The target is the bacterial small ribosomal subunit protein uS8: MSLSDPIANFLTSVQNASRALKPQVDVPASRLSQGIAECLKQEGFIQNWRFLKEGSSQGVLRIYLKYTADRKPILQHVRRISRPGRRIYVRKTNVPRILSGIGMAILSTPGGVVSDAQARASGTGGEMICHVW

The starting design is a 93-residue minibinder: DEELMDKAEEEQLEKLEEELGIKKEDVDVQIVITEDDDDITYYYFFYTIKGDKSIKAVKITYDKNTKEFDVELEEPEKYESVEDLILYIEIFQ

The two are predicted to dock like this:
């Protein structure tokens, strides 16, 4: 675990669980990780997610992973783009398509955590968090 | 830090207008990369000018101790498009 990057750890845990063909994975919850999970669900990369609160802890995010009929993961790769110490911001006009439109980018915007498609539709920029395919 | 990034962008726009005669409204910032060091914050603004698809860059340093900006208008290595720049960032990050 490098320099306090909980989002990188979250993404790695989800990717590892998906590659291992697990039905679910439990990860620490945060506002940003919940937003990422919602983008993943809405774009069909995961089946669903649930927030599980236990007393005074920050809670756990349970991610239900998604597979094809022949047992191949839908979520294959995740790449962290912005990270502590080096942030990448995409401005307003032409949020770029990743890998010629394969997969999605996830951005943190003033209006919340959104996919690149949602950012283009609303004409907003933000910090590029990760690319998923 | 949004306020500091906004100030850095204004420094970029002033420098472009002053030295190259480029109107502020014609500048379209596409990507900002920030790097943070103990004493210095670096800003790399990647921008286009209306009517020209090529991506240009300016480097701005902010000294946390003196609170002063330094703007370097570099002879740009031209990127052919925003998509090419993003691909480069993805590969070499």
């Amino acid at each position: 675990m490098s320099l306090s990057d909980p989002i990188a750890n979250f993404l790695t845990s989800v990717q590892n669980a998906s590659r291992a063909l697990k039905p679910q994975v439990d990860v620490p919850a945060s506002r940003l990780s919940q937003g990422i999970a919602e983008c993943l669900k809405q774009e069909g990369f995961i089946q669903n997610w649930r927030f599980l609160k236990e007393g005074s802890s920050q809670g756990v995010l349970r991610i239900y992973l998604k597979y094809t009929a022949d047992r191949k993961p839908i979520l294959q790769h995740v790449r962290r783009i912005s990270r502590p110490g080096r942030r990448i911001y995409v401005r307003k006009t032409n949020v770029p398509r990743i890998l010629s439109g394969i997969g999605m980018a996830i951005l943190s915007t003033p209006g919340g955590v959104v996919s690149d498609a949602q950012a283009r539709a609303s004409g907003t920029g933000g910090e590029m968090i990760c690319h998923v395919w | 830090d949004e306020e500091l990034m906004d100030k850095a962008e204004e420094e970029q726009l002033e420098k472009l207008e002053e030295e190259l005669g480029i109107k502020k409204e014609d500048v379209d910032v596409q990507i900002v990369i920030t790097e943070d060091d103990d004493d210095i914050t670096y800003y790399y603004f990647f921008y286009t000018i209306k009517g020209d698809k090529s991506i240009k860059a300016v480097k701005i340093t902010y000294d946390k101790n003196t609170k002063e900006f330094d703007v370097e208008l570099e002879e740009p290595e031209k990127y052919e498009s925003v998509e090419d720049l993003i691909l480069y960032i993805e590969i070499f990050q």

The site centers on the target strand from Arg86 to Arg91, which pairs with the binder's first strand. The binder's first helix reaches target Tyr89 and Arg91, and its second helix lies against Pro96 and Arg79. Nothing here is measured: all structures and effects on binding are computational predictions. Each round makes replacements in the working design, the best binder so far, and is compared with it.

Round 1 changes glutamine 30 to asparagine in the first strand and isoleucine 89 to aspartate in the second helix. Gln30 pairs with the backbone of target Arg91, and Ile89 grazes target Ile88. Predicted binding is essentially unchanged, so the starting design stays. Asn30 keeps the pairing and Asp89 forms salt bridges with target Arg83 and Arg86, without net benefit.

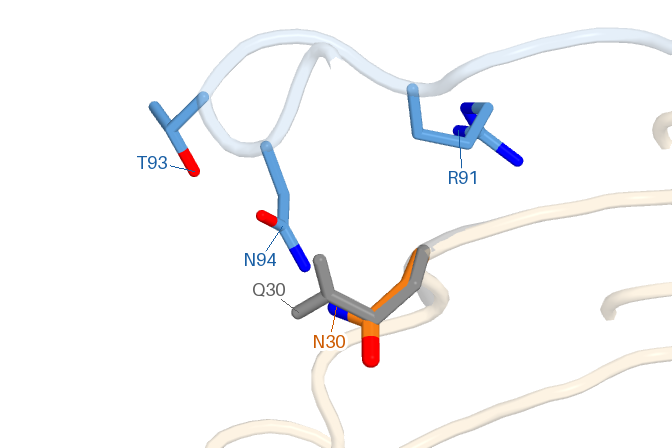
Glutamine 30 to asparagine near target Arg91, Thr93 and Asn94, with the old side chain gray, the new one orange and target residues blue. Dashes in these pictures mark polar contacts in a single prediction; a bond that most other predictions lack is treated as absent in the text.

Round 2 makes two strand replacements, isoleucine 31 to asparagine and glutamate 35 to leucine. Ile31 brushes target Ile88 and Tyr89, while Glu35 forms a salt bridge with target Arg86. The variant is a far poorer predicted binder. It cannot be placed reliably on the target, so contacts offer no explanation.

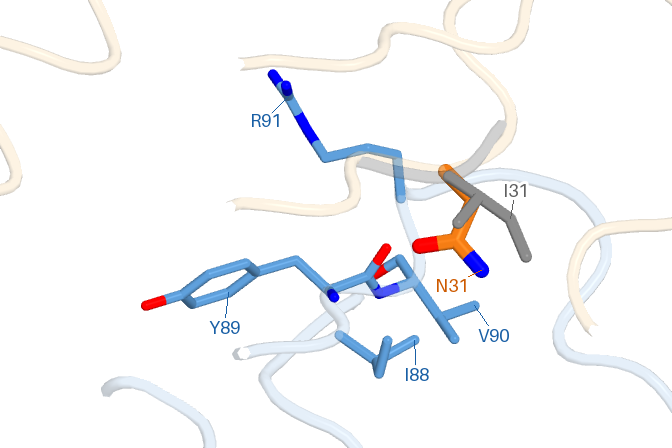
Isoleucine 31 to asparagine, overlaid on the working design's pose, beside target Ile88 through Arg91.

Round 3 changes glutamine 30 to tryptophan and isoleucine 31 to tryptophan, where the strand pairs with target Arg91 and skims Ile88 and Tyr89. The modelled interface deteriorates. Trp30 reaches target Asn94, and Trp31 meets target Ile88, Val90, Pro96 and Met128. Despite the added contact, the rings may be too bulky to fit comfortably.

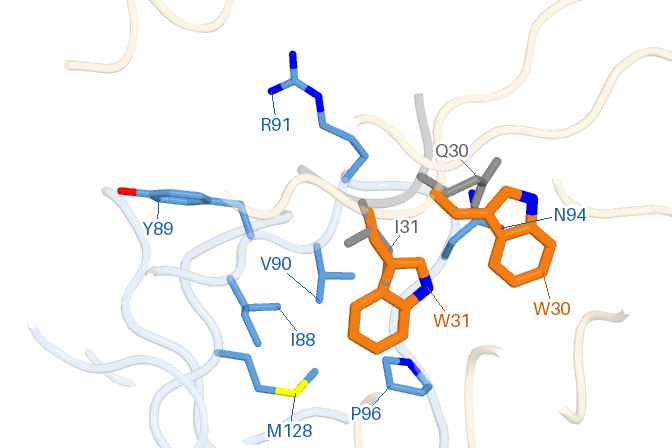
Glutamine 30 and isoleucine 31 to tryptophan, with target Ile88, Val90, Asn94, Pro96 and Met128.

In round 4, the replacements are glutamate 9 to tryptophan in the first helix and aspartate 36 to histidine in the strand. Glu9 forms a salt bridge with target Arg91, and Asp36 pairs with the backbone of target Gly85. This is predicted to diminish binding sharply. No dependable pose emerges, though removing acidic groups beside an arginine-rich site is a plausible cause.

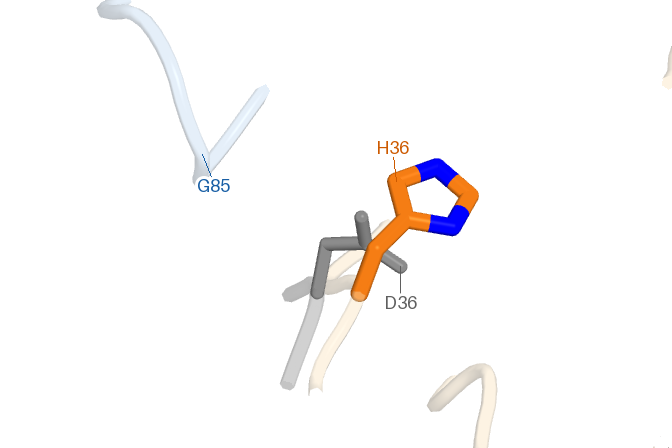
Aspartate 36 to histidine, with target Gly85.

Round 5 changes isoleucine 33 to threonine and aspartate 36 to isoleucine. These strand residues respectively rest on target Ile88 and pair with Gly85. The variant underperforms in silico. Thr33 only grazes target Arg87 and Ile88, and Ile36 holds no lasting contact, suggesting a loss of both hydrophobic packing and strand pairing.

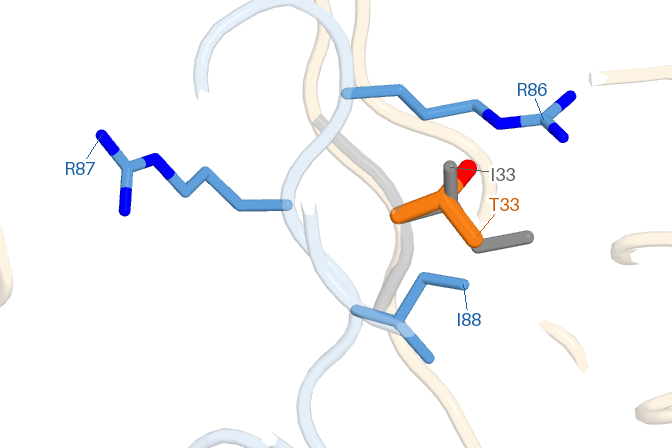
Isoleucine 33 to threonine beside target Arg86, Arg87 and Ile88.

Round 6 combines valine 32 to glutamate with glutamate 83 to threonine. Val32 pairs with the backbone of target Tyr89, and Glu83, in the second helix, lightly touches target Pro96. The combination is computed to be unfavorable. Glu32 keeps the pairing and adds a salt bridge to target Arg91, but Thr83 disengages and binder Thr34 leaves target Tyr89, losses that may outweigh the bridge.

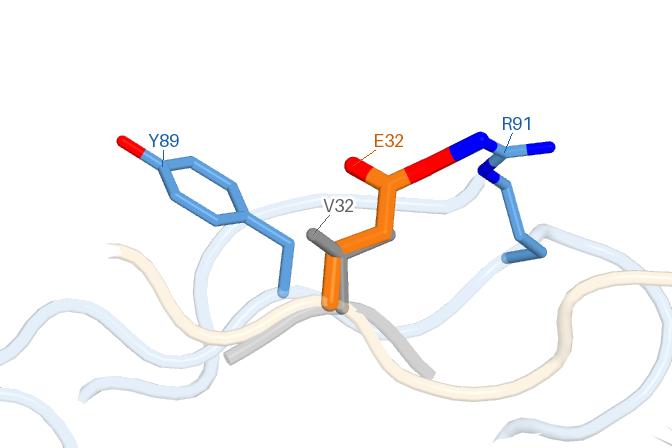
Valine 32 to glutamate, with target Tyr89 and Arg91.

Round 7 changes threonine 34 to valine and glutamate 90 to isoleucine. Thr34 pairs with target Arg87 and lies against Tyr89; Glu90, in the second helix, hydrogen-bonds to target His131 and, through backbone, to Arg79. The modelled interface improves, and the variant becomes the working design. Val34 preserves the strand contacts, Ile90 settles against target Arg79 and Ile81, and the helix gains contact with target Arg97 and Ile98. Nonpolar side chains probably suit Ile81 and the Tyr89 ring, although this round cannot separate the two effects.

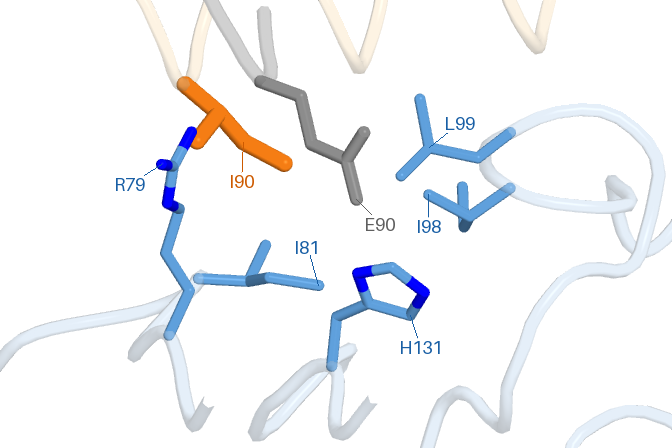
Glutamate 90 to isoleucine among target Arg79, Ile81, Ile98, Leu99 and His131.

Round 8 changes isoleucine 86 to leucine and isoleucine 91 to glutamate, both in the second helix. Ile86 rests on target Pro96, Ile98 and Met128, while Ile91 scarcely reaches target Arg79. The result is a better predicted binder, and both replacements are carried forward. Leu86 covers the same patch, Glu91 forms a salt bridge with target Arg79, and binder Ile89 gains packing with target Ile88 and a backbone hydrogen bond to Arg86. Charge complementarity, a better-fitting leucine or both may be responsible.

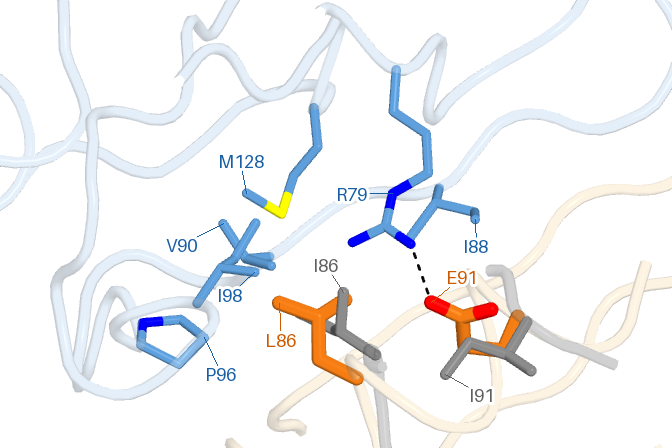
Isoleucine 86 to leucine and isoleucine 91 to glutamate, with target Arg79, Pro96, Ile98 and Met128.

Round 9 changes methionine 5 to valine and glutamate 83 to lysine. Met5, in the first helix, leans on target Tyr89. Glu83 now lies against target Pro96 and Arg97, hydrogen-bonding to the latter's backbone. The pair is predicted to diminish binding. Both new residues make only glancing contact, and the second helix loses some packing. Valine is probably too short to reach the ring, and target Arg97 may repel lysine.

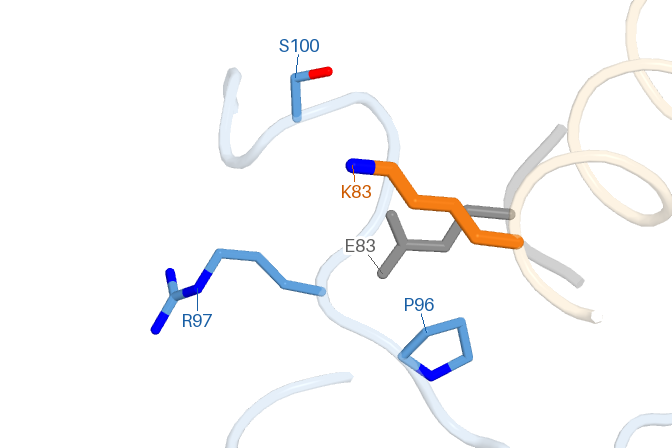
Glutamate 83 to lysine near target Pro96, Arg97 and Ser100.

In round 10, isoleucine 31 to leucine accompanies glutamine 93 to asparagine. Ile31 skims target Ile88 through Val90, and the terminal Gln93 rests on target Arg86. The variant is a poorer predicted binder. Leu31 engages target Ile88 and Val90, and Asn93 meets target Arg83 and Arg86. The cost may lie nearby, as binder Glu35 loses its salt bridge and binder Ile89 leaves target Ile88.

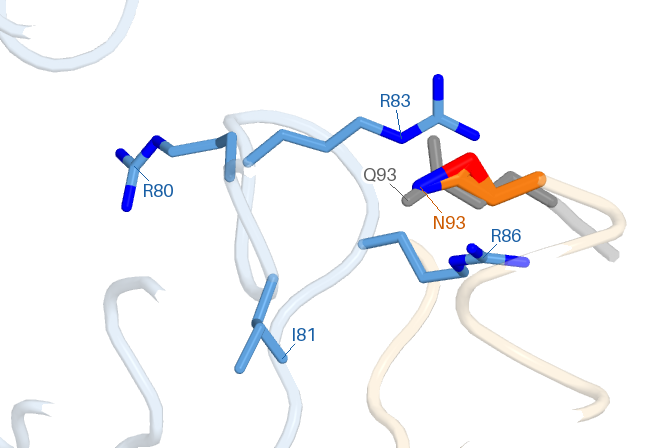
Glutamine 93 to asparagine, with target Arg80, Ile81, Arg83 and Arg86.

Round 11 changes valine 34 to isoleucine and isoleucine 90 back to glutamate. Val34 contacts target Arg87 and Tyr89, and Ile90 covers target Arg79 and Ile81. The modelled interface deteriorates greatly. Ile34 keeps valine's partners, while Glu90 retains its own and regains target His131, but the helix loses contacts with target Arg97 and Arg86. A charge against nonpolar Ile81 is a likely penalty, though Ile34 may contribute.

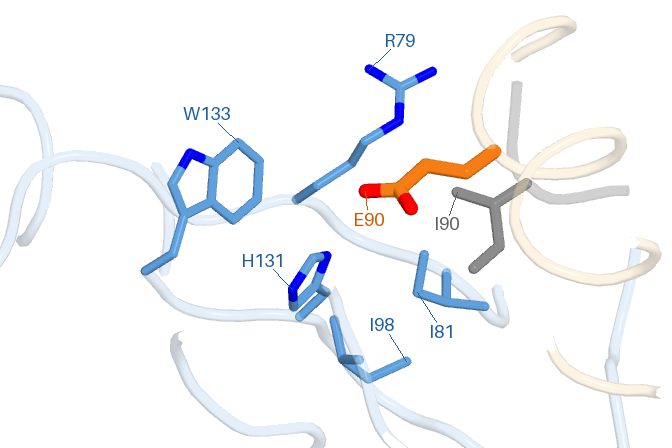
Isoleucine 90 to glutamate among target Arg79, Ile81, Ile98, His131 and Trp133.

Round 12 changes glutamate 9 to glutamine and valine 82 to alanine. Glu9 bridges to target Arg91, and Val82, in the second helix, sits on target Pro96. In silico, the variant underperforms. Gln9 hardly reaches the arginine, Ala82 shifts to target Asn94, and binder Asp28 and Val29 lose their hold on target Thr93 and Arg91. Losing charge and hydrophobic bulk plausibly loosens this end of the site.

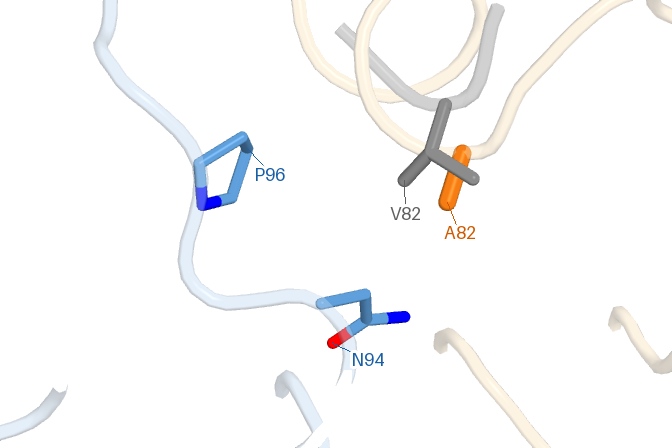
Valine 82 to alanine beside target Asn94 and Pro96.

Round 13 pairs glutamate 9 to glutamine with valine 34 to leucine, at the salt bridge to target Arg91 and the contact with Arg87 and Tyr89. These replacements are computed to be unfavorable. Leu34 keeps the same partners, Gln9 offers the arginine only a neutral hydrogen bond, and binder Glu83 loses its bond to target Arg97. Either the missing charge or the larger side chain could account for this.

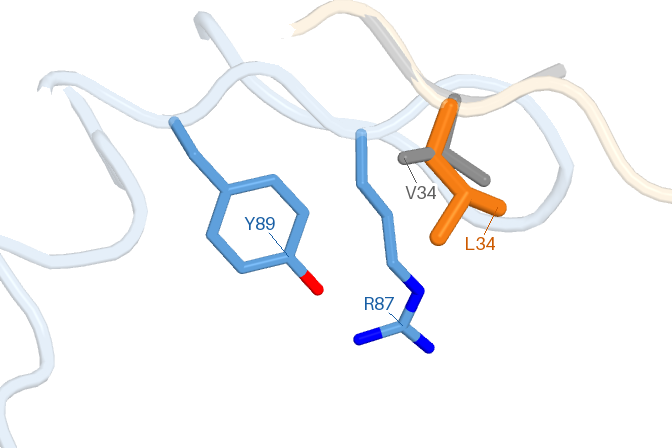
Valine 34 to leucine, with target Arg87 and Tyr89.

Round 14 changes valine 29 to tryptophan and phenylalanine 92 to tryptophan. Val29, in the strand, touches target Arg91, whereas Phe92, in the terminal loop, has no persistent partner. A poorer predicted binder results. Trp29 lies against target Val90 and Arg91, and Trp92 against target Arg86, but binder Asp28 loses its hydrogen bond to target Thr93, perhaps because the neighboring ring displaces it.

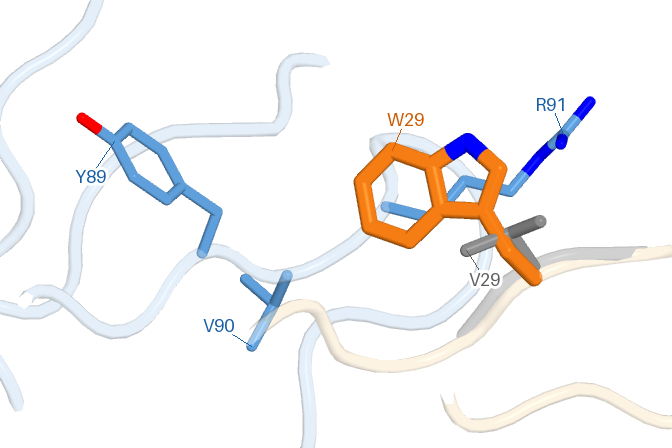
Valine 29 to tryptophan beside target Tyr89, Val90 and Arg91.

Round 15 combines valine 34 to isoleucine, facing target Arg87 and Tyr89, with glutamate 83 to lysine, facing target Pro96 and Arg97. The modelled interface deteriorates. Ile34 adds packing with target Arg87, but Lys83 only brushes target Arg97. As in round 9, binder Val82 and Leu86 leave target Pro96 and Ile98, suggesting that lysine unsettles the helix.

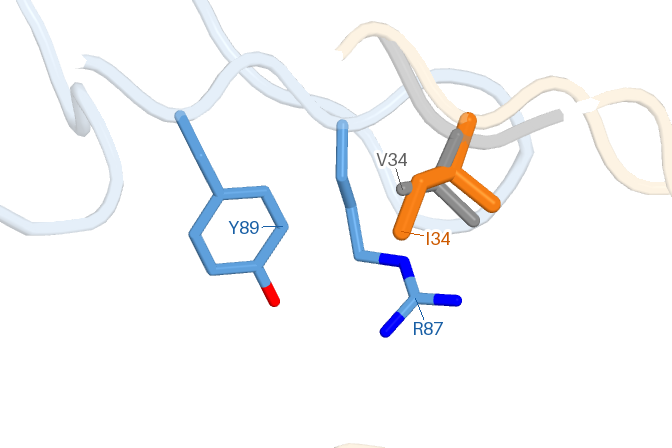
Valine 34 to isoleucine, with target Arg87 and Tyr89.

Round 16 changes glutamate 35 to tyrosine and phenylalanine 92 to glutamate. Glu35 bridges to target Arg86, and Phe92 lacks a stable contact. The pair is computed to be roughly neutral and is not retained. Tyr35 rests on the arginine and hydrogen-bonds to it, which may substitute for the salt bridge, while Glu92 just reaches it.

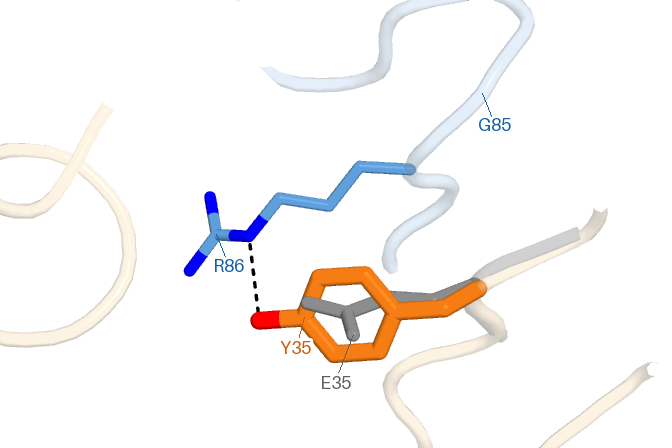
Glutamate 35 to tyrosine near target Gly85 and Arg86.

Round 17 changes glutamate 35 to aspartate and glutamate 83 to leucine, at the contacts with target Arg86 and with Pro96 and Arg97, respectively. This is predicted to diminish binding. Asp35 preserves the salt bridge, but Leu83 touches only target Pro96, which binder Val82 leaves. The lost link to target Arg97 is a likely contributor.

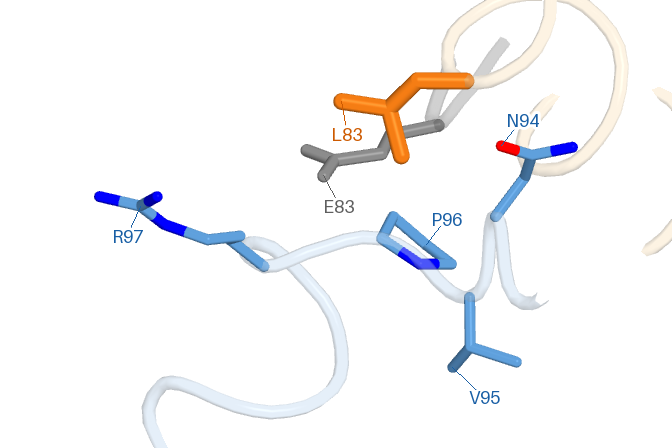
Glutamate 83 to leucine beside target Asn94 through Arg97.

Round 18 changes aspartate 1 to asparagine and isoleucine 31 to alanine. The terminal Asp1 grazes target Arg87, and Ile31 skims target Ile88 through Val90. The variant underperforms in silico. Asn1 has no lasting contact, Ala31 remains marginal, and binder Leu86 leaves target Ile98 and Met128. Ile31 may therefore support neighboring packing despite its light direct contact.

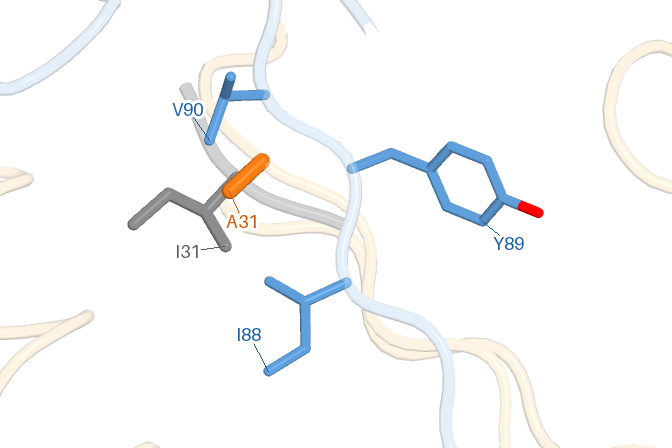
Isoleucine 31 to alanine, with target Ile88, Tyr89 and Val90.

The best design overall comes from round 8 and carries threonine 34 to valine, isoleucine 86 to leucine, glutamate 90 to isoleucine and isoleucine 91 to glutamate. It is a far better predicted binder than the start, with a confidently modelled interface.

Its sequence is: DEELMDKAEEEQLEKLEEELGIKKEDVDVQIVIVEDDDDITYYYFFYTIKGDKSIKAVKITYDKNTKEFDVELEEPEKYESVEDLLLYIIEFQ

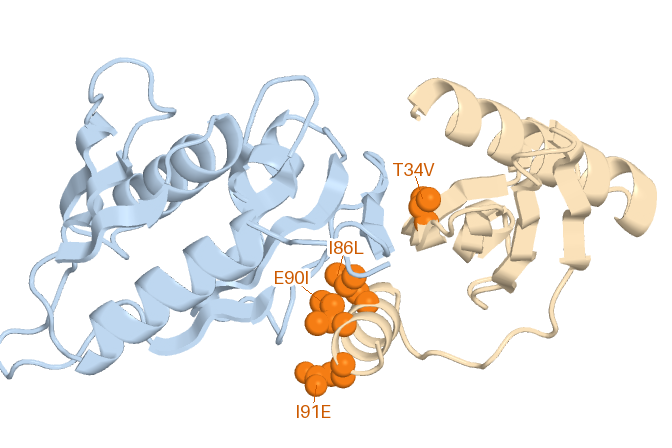
The whole final complex, with the target pale blue, the binder pale orange and side chains that differ from the start as orange spheres.

Against this target, the predictions favor a strand whose positions 30, 32, 34 and 36 pair with the backbone of target Arg91, Tyr89, Arg87 and Gly85. Binder Met5 and a compact Val34 cover target Tyr89. Alongside, they favor a helix with aliphatic side chains at 82, 86, 87, 89 and 90, spread over target Ile81, Ile88, Pro96, Ile98, Leu99 and Met128. Glutamates suit the surrounding arginines: binder position 9 for target Arg91, 91 for Arg79, 83 for Arg97 and its backbone, and 35 for Arg86, where tyrosine also appears tolerated alongside binder Glu92.

Because replacements come in pairs, individual preferences remain inferences. The predictions disfavor variants that remove the glutamate at binder position 9 or 83, restore it at 90, enlarge Val34, shorten Met5, Ile33 or Val82, replace Ile31 or Asp36, or put tryptophan in the strand. They favor keeping strand and helix seated together over adding a contact or salt bridge at the expense of existing ones.